# Mutating a nanobody against a cyanobacterial response regulator

The target is a response regulator from Cyanophyceae, possibly a single domain of it: MSMQIPTQLSGVHVLLVEDEPDIAELLSFVLRDAGADVIEVPSASEALHHLTHYSPSIIVCNIRLPDMNGGELLKTIRFKQADISQQIPAIAVTSYSREYSWTEAIKAGFDRFLLKPIEPDQLVSEILSLVRC

The starting binder is a nanobody, numbered sequentially along its chain: QVQLQESGGGLVQAGGSLRLSCAASGQTFSSLTVGWFRQAPGKEREFVALINSGGDFTYYADSVQGRFTISRDNAETTVYLQMNSLKPEDTAVYYCAAIRSLAGLRPRGYDYWGQGTQVTVSS

Predicted complex (target, then binder):
């Protein structure tokens, strides 16, 4: 007899790039509760370092980071992923700045954009939708 | 649950114009971002244009910039794609797609899809 476990994101590996510790902790808790493996990093340089040895299923990235713009980070990641069909899906998270954030994030190759404050159930459903494709 | 239906496709001479419509049914049209994509035979679906739920942000593929205009009418729950100065290269099946959040240029960013409408531009 098997037990039913809430594991919508079981087998999903999330790279969470978020410089606010309380937000990172909350989002990591939500994602891990949904069954994901989460690597949280507080900066773009830390994200790039992990990506040399780690291949996530999805990237969730704050647009504003202490060391560079999240869009510039994704452009750097995308440059290394020449085959567009194998590019890791990416969600941009932003507090504000519709003119700059949207145009630059679209050009950088983000698939979805979420406004802070993020609803936990929304983040889980957005990730599930993108990794199932 | 959202259902999308495209219309307005057809055969047109190069240099002509067509207006495509994407009628939405179901709930919450006013909260949808809507994009147009197209697929020529043997090619991948490619982005054409998008409009956000408020109608105040639009974005166009370089190949259609200046020729195509996306707009929305919330009272009629419809998004339009006005296609001017059509070229044979615009020949494709055109799909509208939608999502309740902000989305980018990739088909995988959209949850709801129409069935498509054929546009054929003859020389």

All structures and binding outcomes here are computational predictions, and none comes from an assay.

## F to Y at position 57 and L to G at position 105

Do these mutations reduce affinity relative to the starting nanobody, the first parent sequence? Yes, predicted affinity falls sharply.

The binder's F57, in CDR2, rests against the target's helical W102 and I106, while its CDR3 residue L105 also meets I106. The variant has no reliable pose, so neither mutation can be singled out, although glycine may make CDR3 too flexible. Both are dropped.

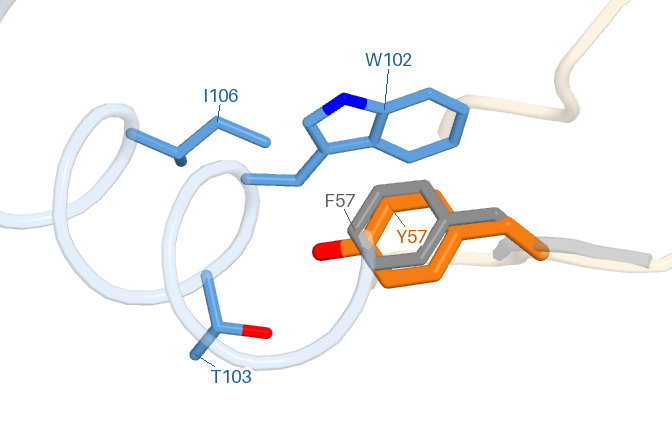
F to Y at position 57, overlaid on the earlier pose, with the old side chain gray, the new one orange and target W102, T103 and I106 blue. Throughout, dashed lines are the polar contacts of just the one model drawn; a bond that most other predictions lack is treated as absent in the text.

## S to P at position 53 and L to N at position 102

Does this design bind more tightly than the parent sequence? No, it is predicted to bind less tightly.

The binder's S53, in CDR2, makes no lasting contact. Its L102, in CDR3, packs against target W102 and F113 and pairs with the F113 backbone. Polar asparagine probably suits that aromatic patch poorly, but the new pose is uncertain and proline could contribute. Neither is kept.

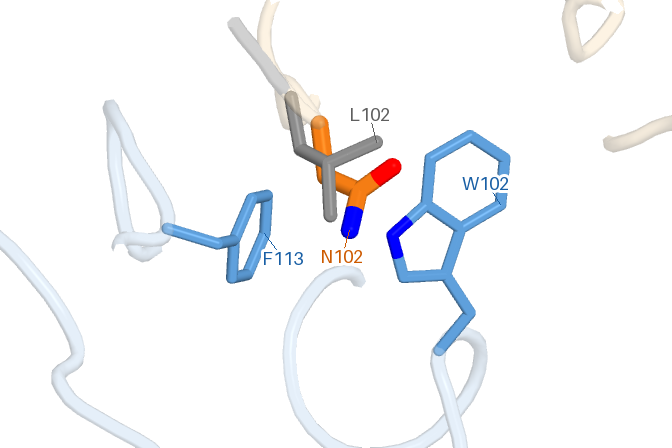
L to N at position 102, beside target W102 and F113.

## Y to A at position 59

What does this mutation do to affinity? It lowers predicted affinity and is discarded.

The binder's Y59, in CDR2, lies against target I106. The alanine design cannot be placed with confidence, but a methyl group presumably covers this helix less well than an aromatic ring.

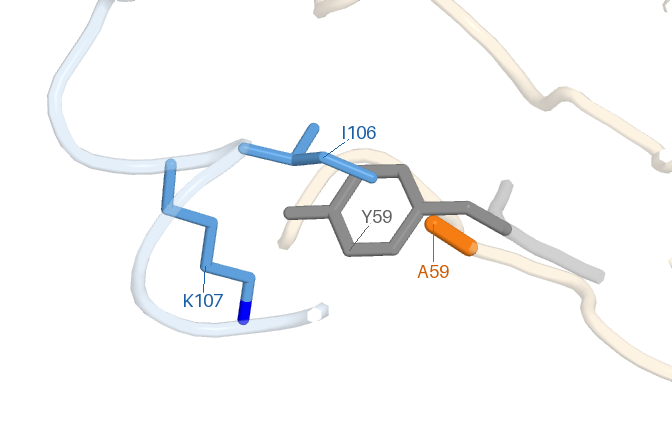
Y to A at position 59, near target I106 and K107.

## F to S at position 57 and L to M at position 102

Does this design bind less well than the parent sequence? Yes, it is expected to bind less well.

The binder's F57 and L102 both touch target W102, and reach I106 and F113 respectively. Serine gives up a ring, and methionine is more flexible than leucine. Either could loosen this hydrophobic cluster, though no dependable pose shows how. The parent sequence stays.

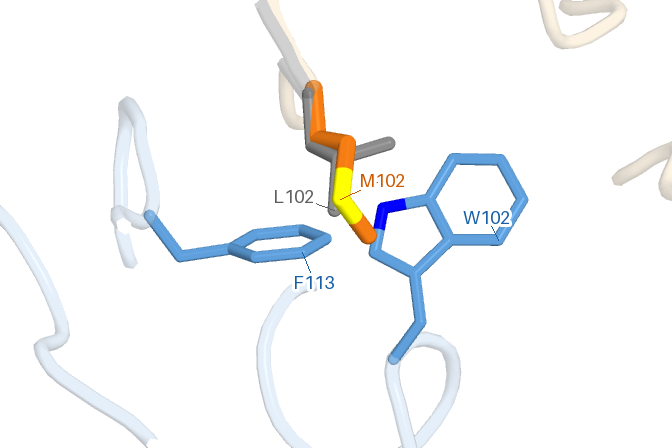
L to M at position 102, with target W102 and F113.

## R to N at position 106 and R to M at position 108

Is it fair to say this design outperforms the parent sequence? No, its computed binding is far weaker.

In CDR3, R106 touches target I84 and hydrogen-bonds to Q87. The binder's R108 bonds to the Q87 backbone, packs against target P89 and forms a salt bridge with target D111. Removing both arginines should ease repulsion from nearby target R78, but may sacrifice too many loop contacts. The pose is unresolved, and both mutations are dropped.

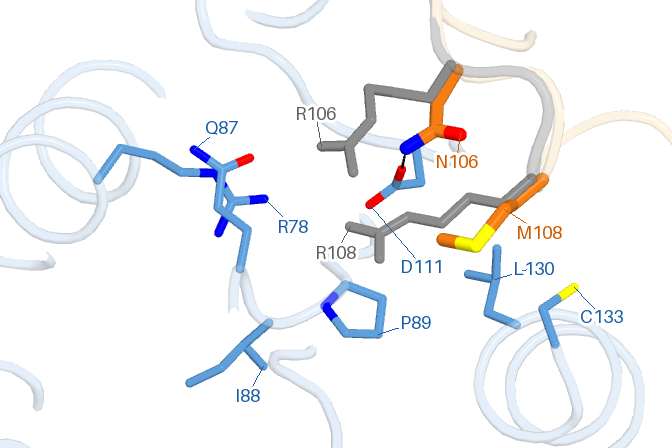
R to N at position 106 and R to M at position 108, near target R78, Q87, P89 and D111.

## F to Y at position 57 and R to P at position 100

Does this pair reduce affinity? No, predicted affinity increases, and the design becomes the parent sequence.

The binder's Y57 keeps the packing against target W102 and I106 and adds a hydrogen bond to T103. Position 100 makes no steady contact before or after, though proline may stiffen CDR3. Meanwhile, binder R108 leaves target R78 and D111, losing its salt bridge but bonding to the L130 backbone. Either mutation could drive the gain. Since Y57 is acceptable here, binder G105 looks the likelier problem in the first design.

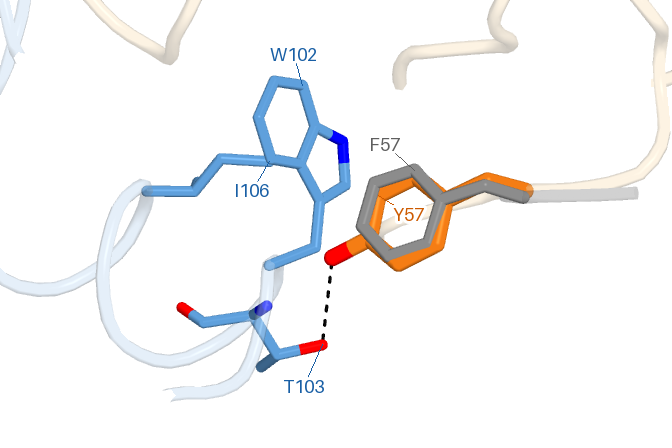
F to Y at position 57, against target W102, T103 and I106.

## I to A at position 99 and L to F at position 102

Does this variant bind more tightly than the parent sequence? Yes, modelled binding is tighter, and both mutations carry forward.

The binder's F102 preserves the backbone bond to target F113 and the packing with W102 and F113, while exchanging L115 for I106. In CDR3, A99 only grazes target R112, where isoleucine packs against it. A ring among aromatic neighbours plausibly helps, but this design does not separate the two effects.

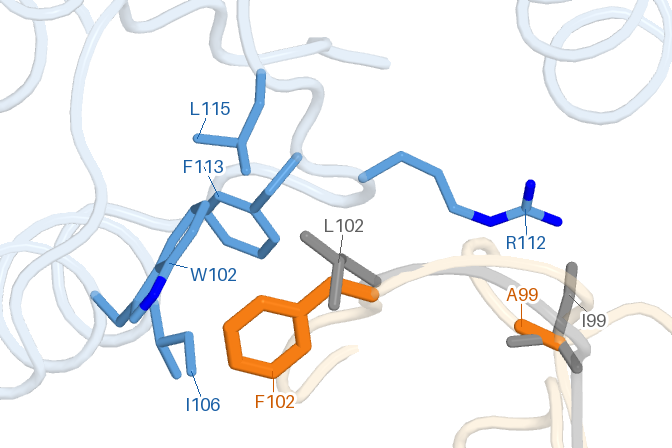
I to A at position 99 and L to F at position 102, among target W102, I106, R112 and F113.

## A to T at position 103 and L to E at position 105

What do these mutations do to affinity? They lower it greatly in the prediction, and neither is kept.

The binder's A103, in CDR3, brushes target D111, R112 and F113, between two binder residues that pair with the target backbone. Branched threonine might crowd this pairing, while glutamate would put a charge beside the target's hydrophobic I106. Without a trustworthy pose, both ideas remain conjecture.

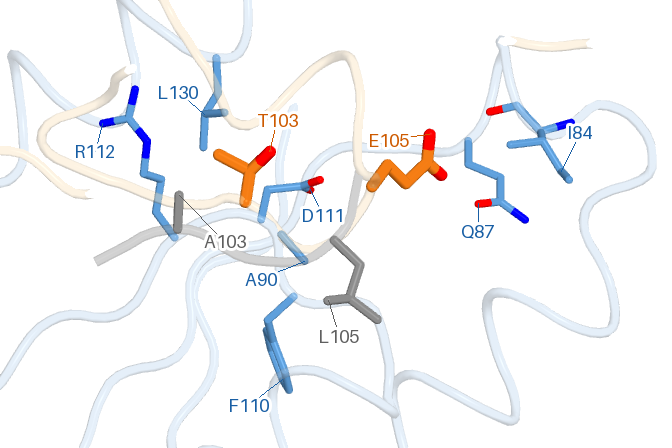
A to T at position 103 and L to E at position 105, overlaid on the earlier pose near target F110, D111 and R112.

## S to F at position 101

Does this design bind less well than the parent sequence? Yes, its predicted binding is weaker.

The binder's S101, in CDR3, hydrogen-bonds to target R112 and E126. Phenylalanine loses these bonds and lies against target F113, L114 and L115 instead. The added hydrophobic contact apparently cannot replace a well-placed hydroxyl, so serine stays.

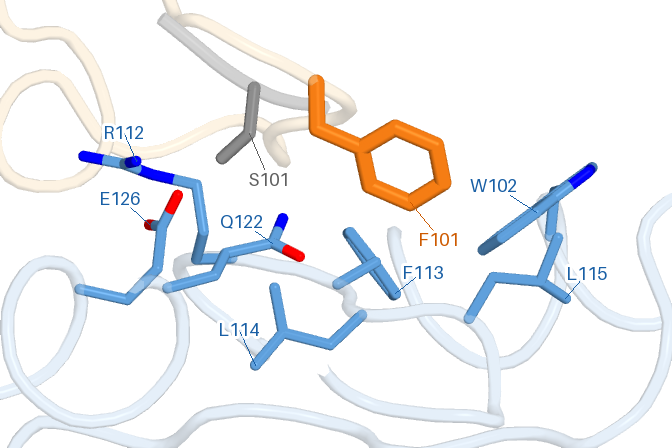
S to F at position 101, with target R112, F113, L114, L115 and E126.

## A to V at position 99 and R to E at position 106

Can this design be said to outperform the parent sequence? No, it underperforms in computed binding.

Valine, like alanine, hardly reaches target R112. The binder's R106 by now has a salt bridge to target D111 alongside its Q87 hydrogen bond, and glutamate loses both. Binder R108 regains its own bridge to target D111, but returns near R78 and releases L130. Placing an acid beside the target's aspartate is the likely cost. Both mutations are dropped.

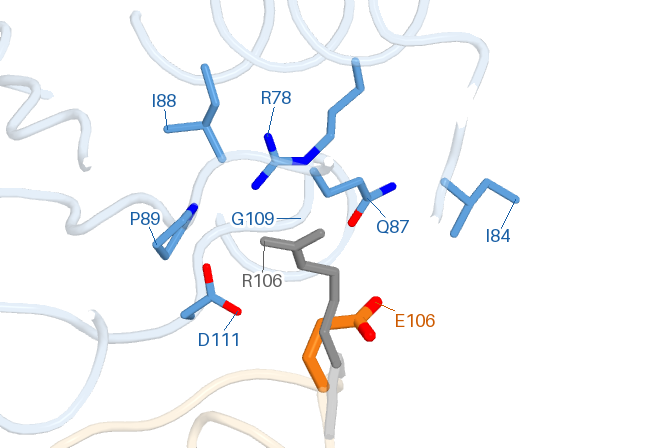
R to E at position 106, near target R78, Q87 and D111.

## D to S at position 111

Does this mutation reduce affinity? No, predicted affinity holds about steady.

The binder's D111, in CDR3, forms a salt bridge with target R112 and a hydrogen bond with S129. Serine makes just a hydrogen bond to R112, which suggests that the charge is dispensable. With no clear gain, the parent sequence keeps aspartate.

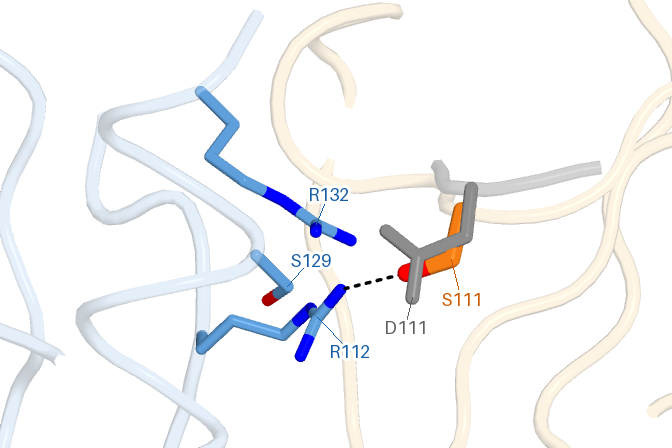
D to S at binder position 111, beside target R112 and S129.

## L to A at position 105

Does this design bind more tightly than the parent sequence? Yes, it is predicted to, and it becomes the new parent sequence.

Alanine gives up most of leucine's contact with target I106, and binder F102 also leaves I106. However, binder R106 gains packing and a hydrogen bond at the target's G109 backbone, and binder R108 now packs against target D111. A smaller side chain may let CDR3 settle onto this loop, without glycine's flexibility or glutamate's charge.

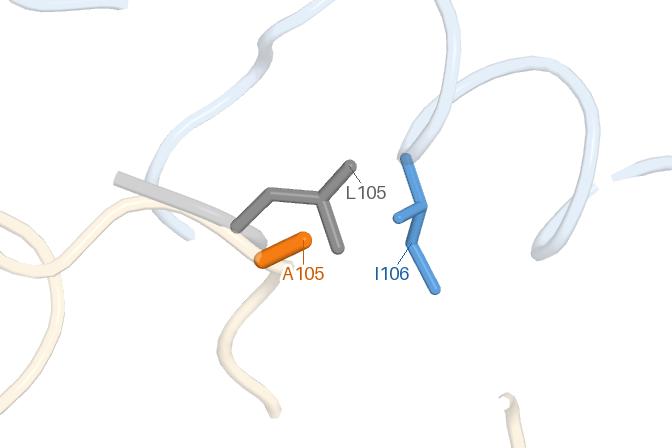
L to A at position 105, next to target I106.

## Y to V at position 59 and D to T at position 111

How does affinity respond to this pair? Computed affinity drops, and the parent sequence stays.

Valine touches target T103, I106 and K107 just as tyrosine does, and binder Y60 and D62 gain polar contacts to K107. Threonine, like serine before it, keeps only a hydrogen bond to target R112, while binder R108 stops packing against target D111. The contacts do not clearly explain the drop, but the earlier loss with A59 hints that the ring matters.

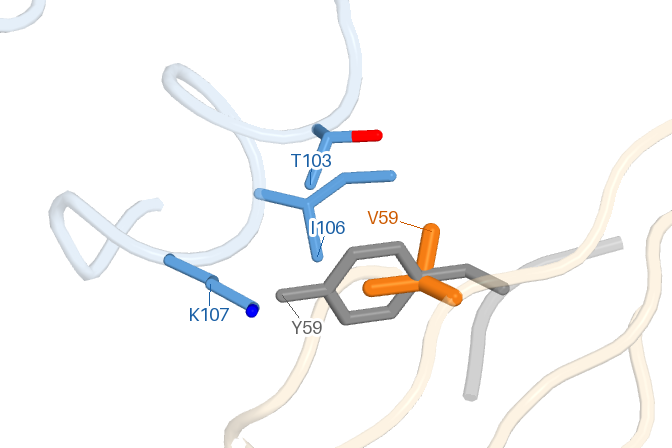
Y to V at position 59, against target T103, I106 and K107.

## F to L at position 102 and R to F at position 108

Does this variant bind less well than the parent sequence? Yes, less well in the prediction, so it is set aside.

Leucine retains the contacts with target W102 and F113. The binder's F108 packs against target P89 and L130, but lacks arginine's hydrogen bond to L130 and its contacts with target D111 and C133. Binder S101 also loses its bond to target R112. The cost could lie in these lost contacts or in leucine's smaller surface.

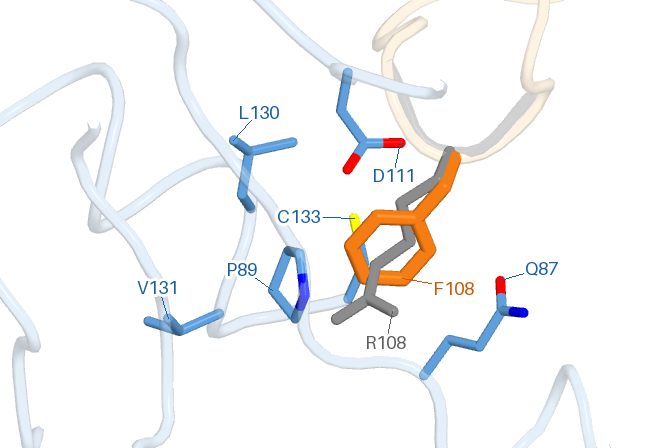
R to F at position 108, among target P89, D111, L130 and C133.

## A to N at position 103 and D to Y at position 111

Is it true that this design outperforms the parent sequence? No, it is predicted to bind far more weakly.

The binder's N103 gains a hydrogen bond to target R112, but Y111 holds neither R112 nor S129. Binder S101 loses R112 too, and binder R108 loses its packing with target D111 and its bond to L130. Larger side chains seem to disturb this polar network, though their shares are unknown. Neither is kept.

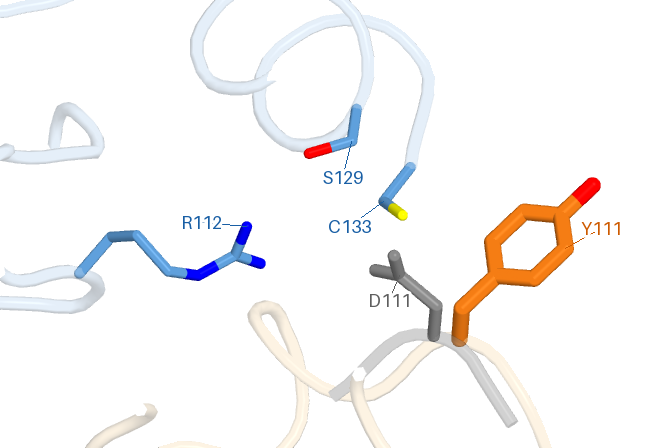
D to Y at binder position 111, near target R112, S129 and C133.

## A to I at position 99 and G to Y at position 109

Do these mutations reduce affinity? Yes, modelled affinity decreases steeply, and both are discarded.

The binder's G109, in CDR3, bonds to target R112 through its backbone, while A99 only skims that residue. No reliable pose emerges. Because earlier parent sequences accommodate I99, suspicion falls on tyrosine, which may not fit the space or backbone shape that glycine allows.

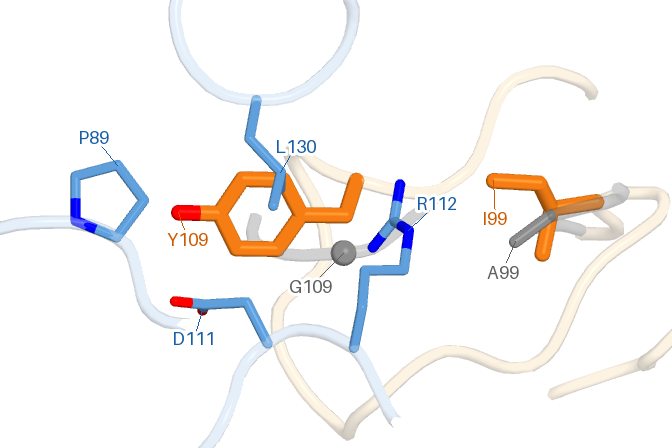
A to I at position 99 and G to Y at position 109, with target P89, D111, R112 and L130.

## F to R at position 102 and G to N at position 109

Does this design bind more tightly than the parent sequence? No, it is expected to bind much less tightly.

Arginine keeps phenylalanine's contacts with target W102 and F113. Asparagine keeps the backbone bond to target R112 and adds contacts with target D111. Target W102 gains partners, but binder Y57 loses target I106, and binder R106 loses target G109. These exchanges hardly explain so large a fall; a partly buried charge or backbone strain might. The parent sequence stays.

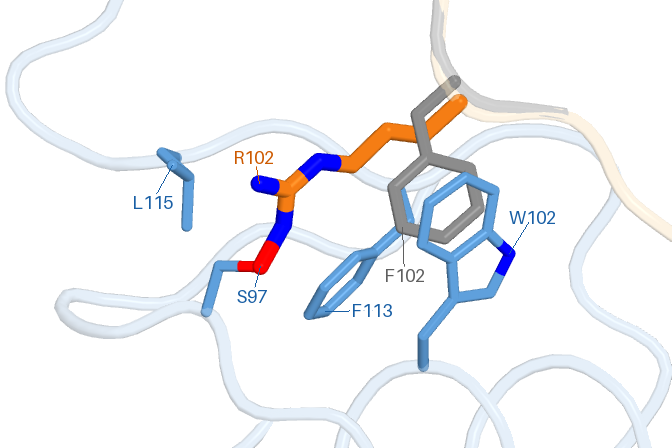
F to R at position 102, beside target W102, F113 and L115.

## R to I at position 108

What does this mutation do to affinity? It leaves predicted affinity about unchanged and is not adopted.

Isoleucine still packs against target P89 and D111, but gives up the C133 contact and the hydrogen bond to L130. Binder R106 also loses its bond to target G109. Aliphatic packing therefore seems sufficient at position 108, even without a positive charge.

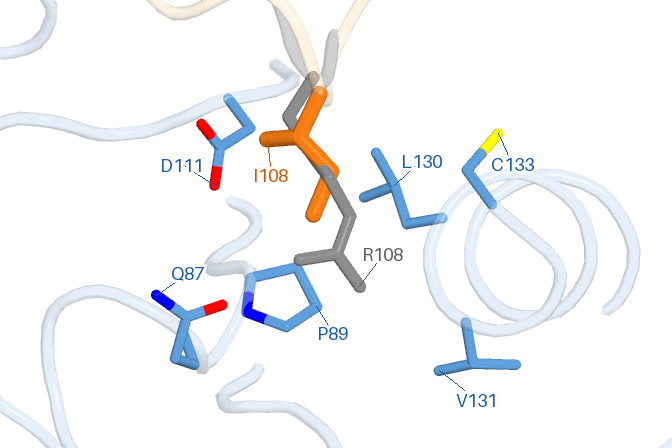
R to I at position 108, among target P89, D111, L130 and C133.

## The resulting nanobody and the target's preferences

The best design carries F to Y at position 57, I to A at position 99, R to P at position 100, L to F at position 102 and L to A at position 105. It has a confidently modelled interface and is predicted to bind far better than the start. Only the gain from A105 is isolated by a single mutation.

Its sequence is: QVQLQESGGGLVQAGGSLRLSCAASGQTFSSLTVGWFRQAPGKEREFVALINSGGDYTYYADSVQGRFTISRDNAETTVYLQMNSLKPEDTAVYYCAAAPSFAGARPRGYDYWGQGTQVTVSS

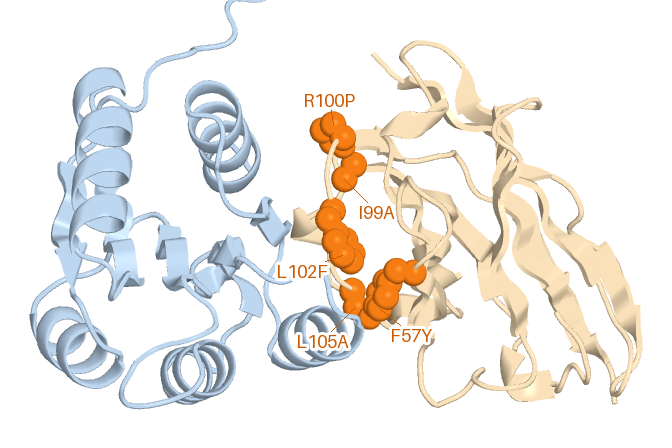
The whole final complex, with the target pale blue, the binder pale orange and side chains that differ from the start as orange spheres.

The predictions favor a CDR3 that lies along the target's D111 to F113 stretch, held by backbone hydrogen bonds from binder F102, G104 and G109. They also favor aromatic side chains at binder positions 57, 59 and 102, covering the target's W102 to K107 helix and F113.

Around this core, the favored binder has a small hydroxyl at position 101 for target R112 and E126, arginine at 106 for target Q87 and D111, and alanine at 105. Aspartate or serine serves at binder position 111, and arginine or isoleucine at 108.

The predictions argue against phenylalanine at binder position 101 and against shrinking Y59. With less certainty, because the mutations come in pairs, they also disfavor polar residues at 102, glycine or glutamate at 105, an acid at 106, and added bulk at 103, 109 or 111.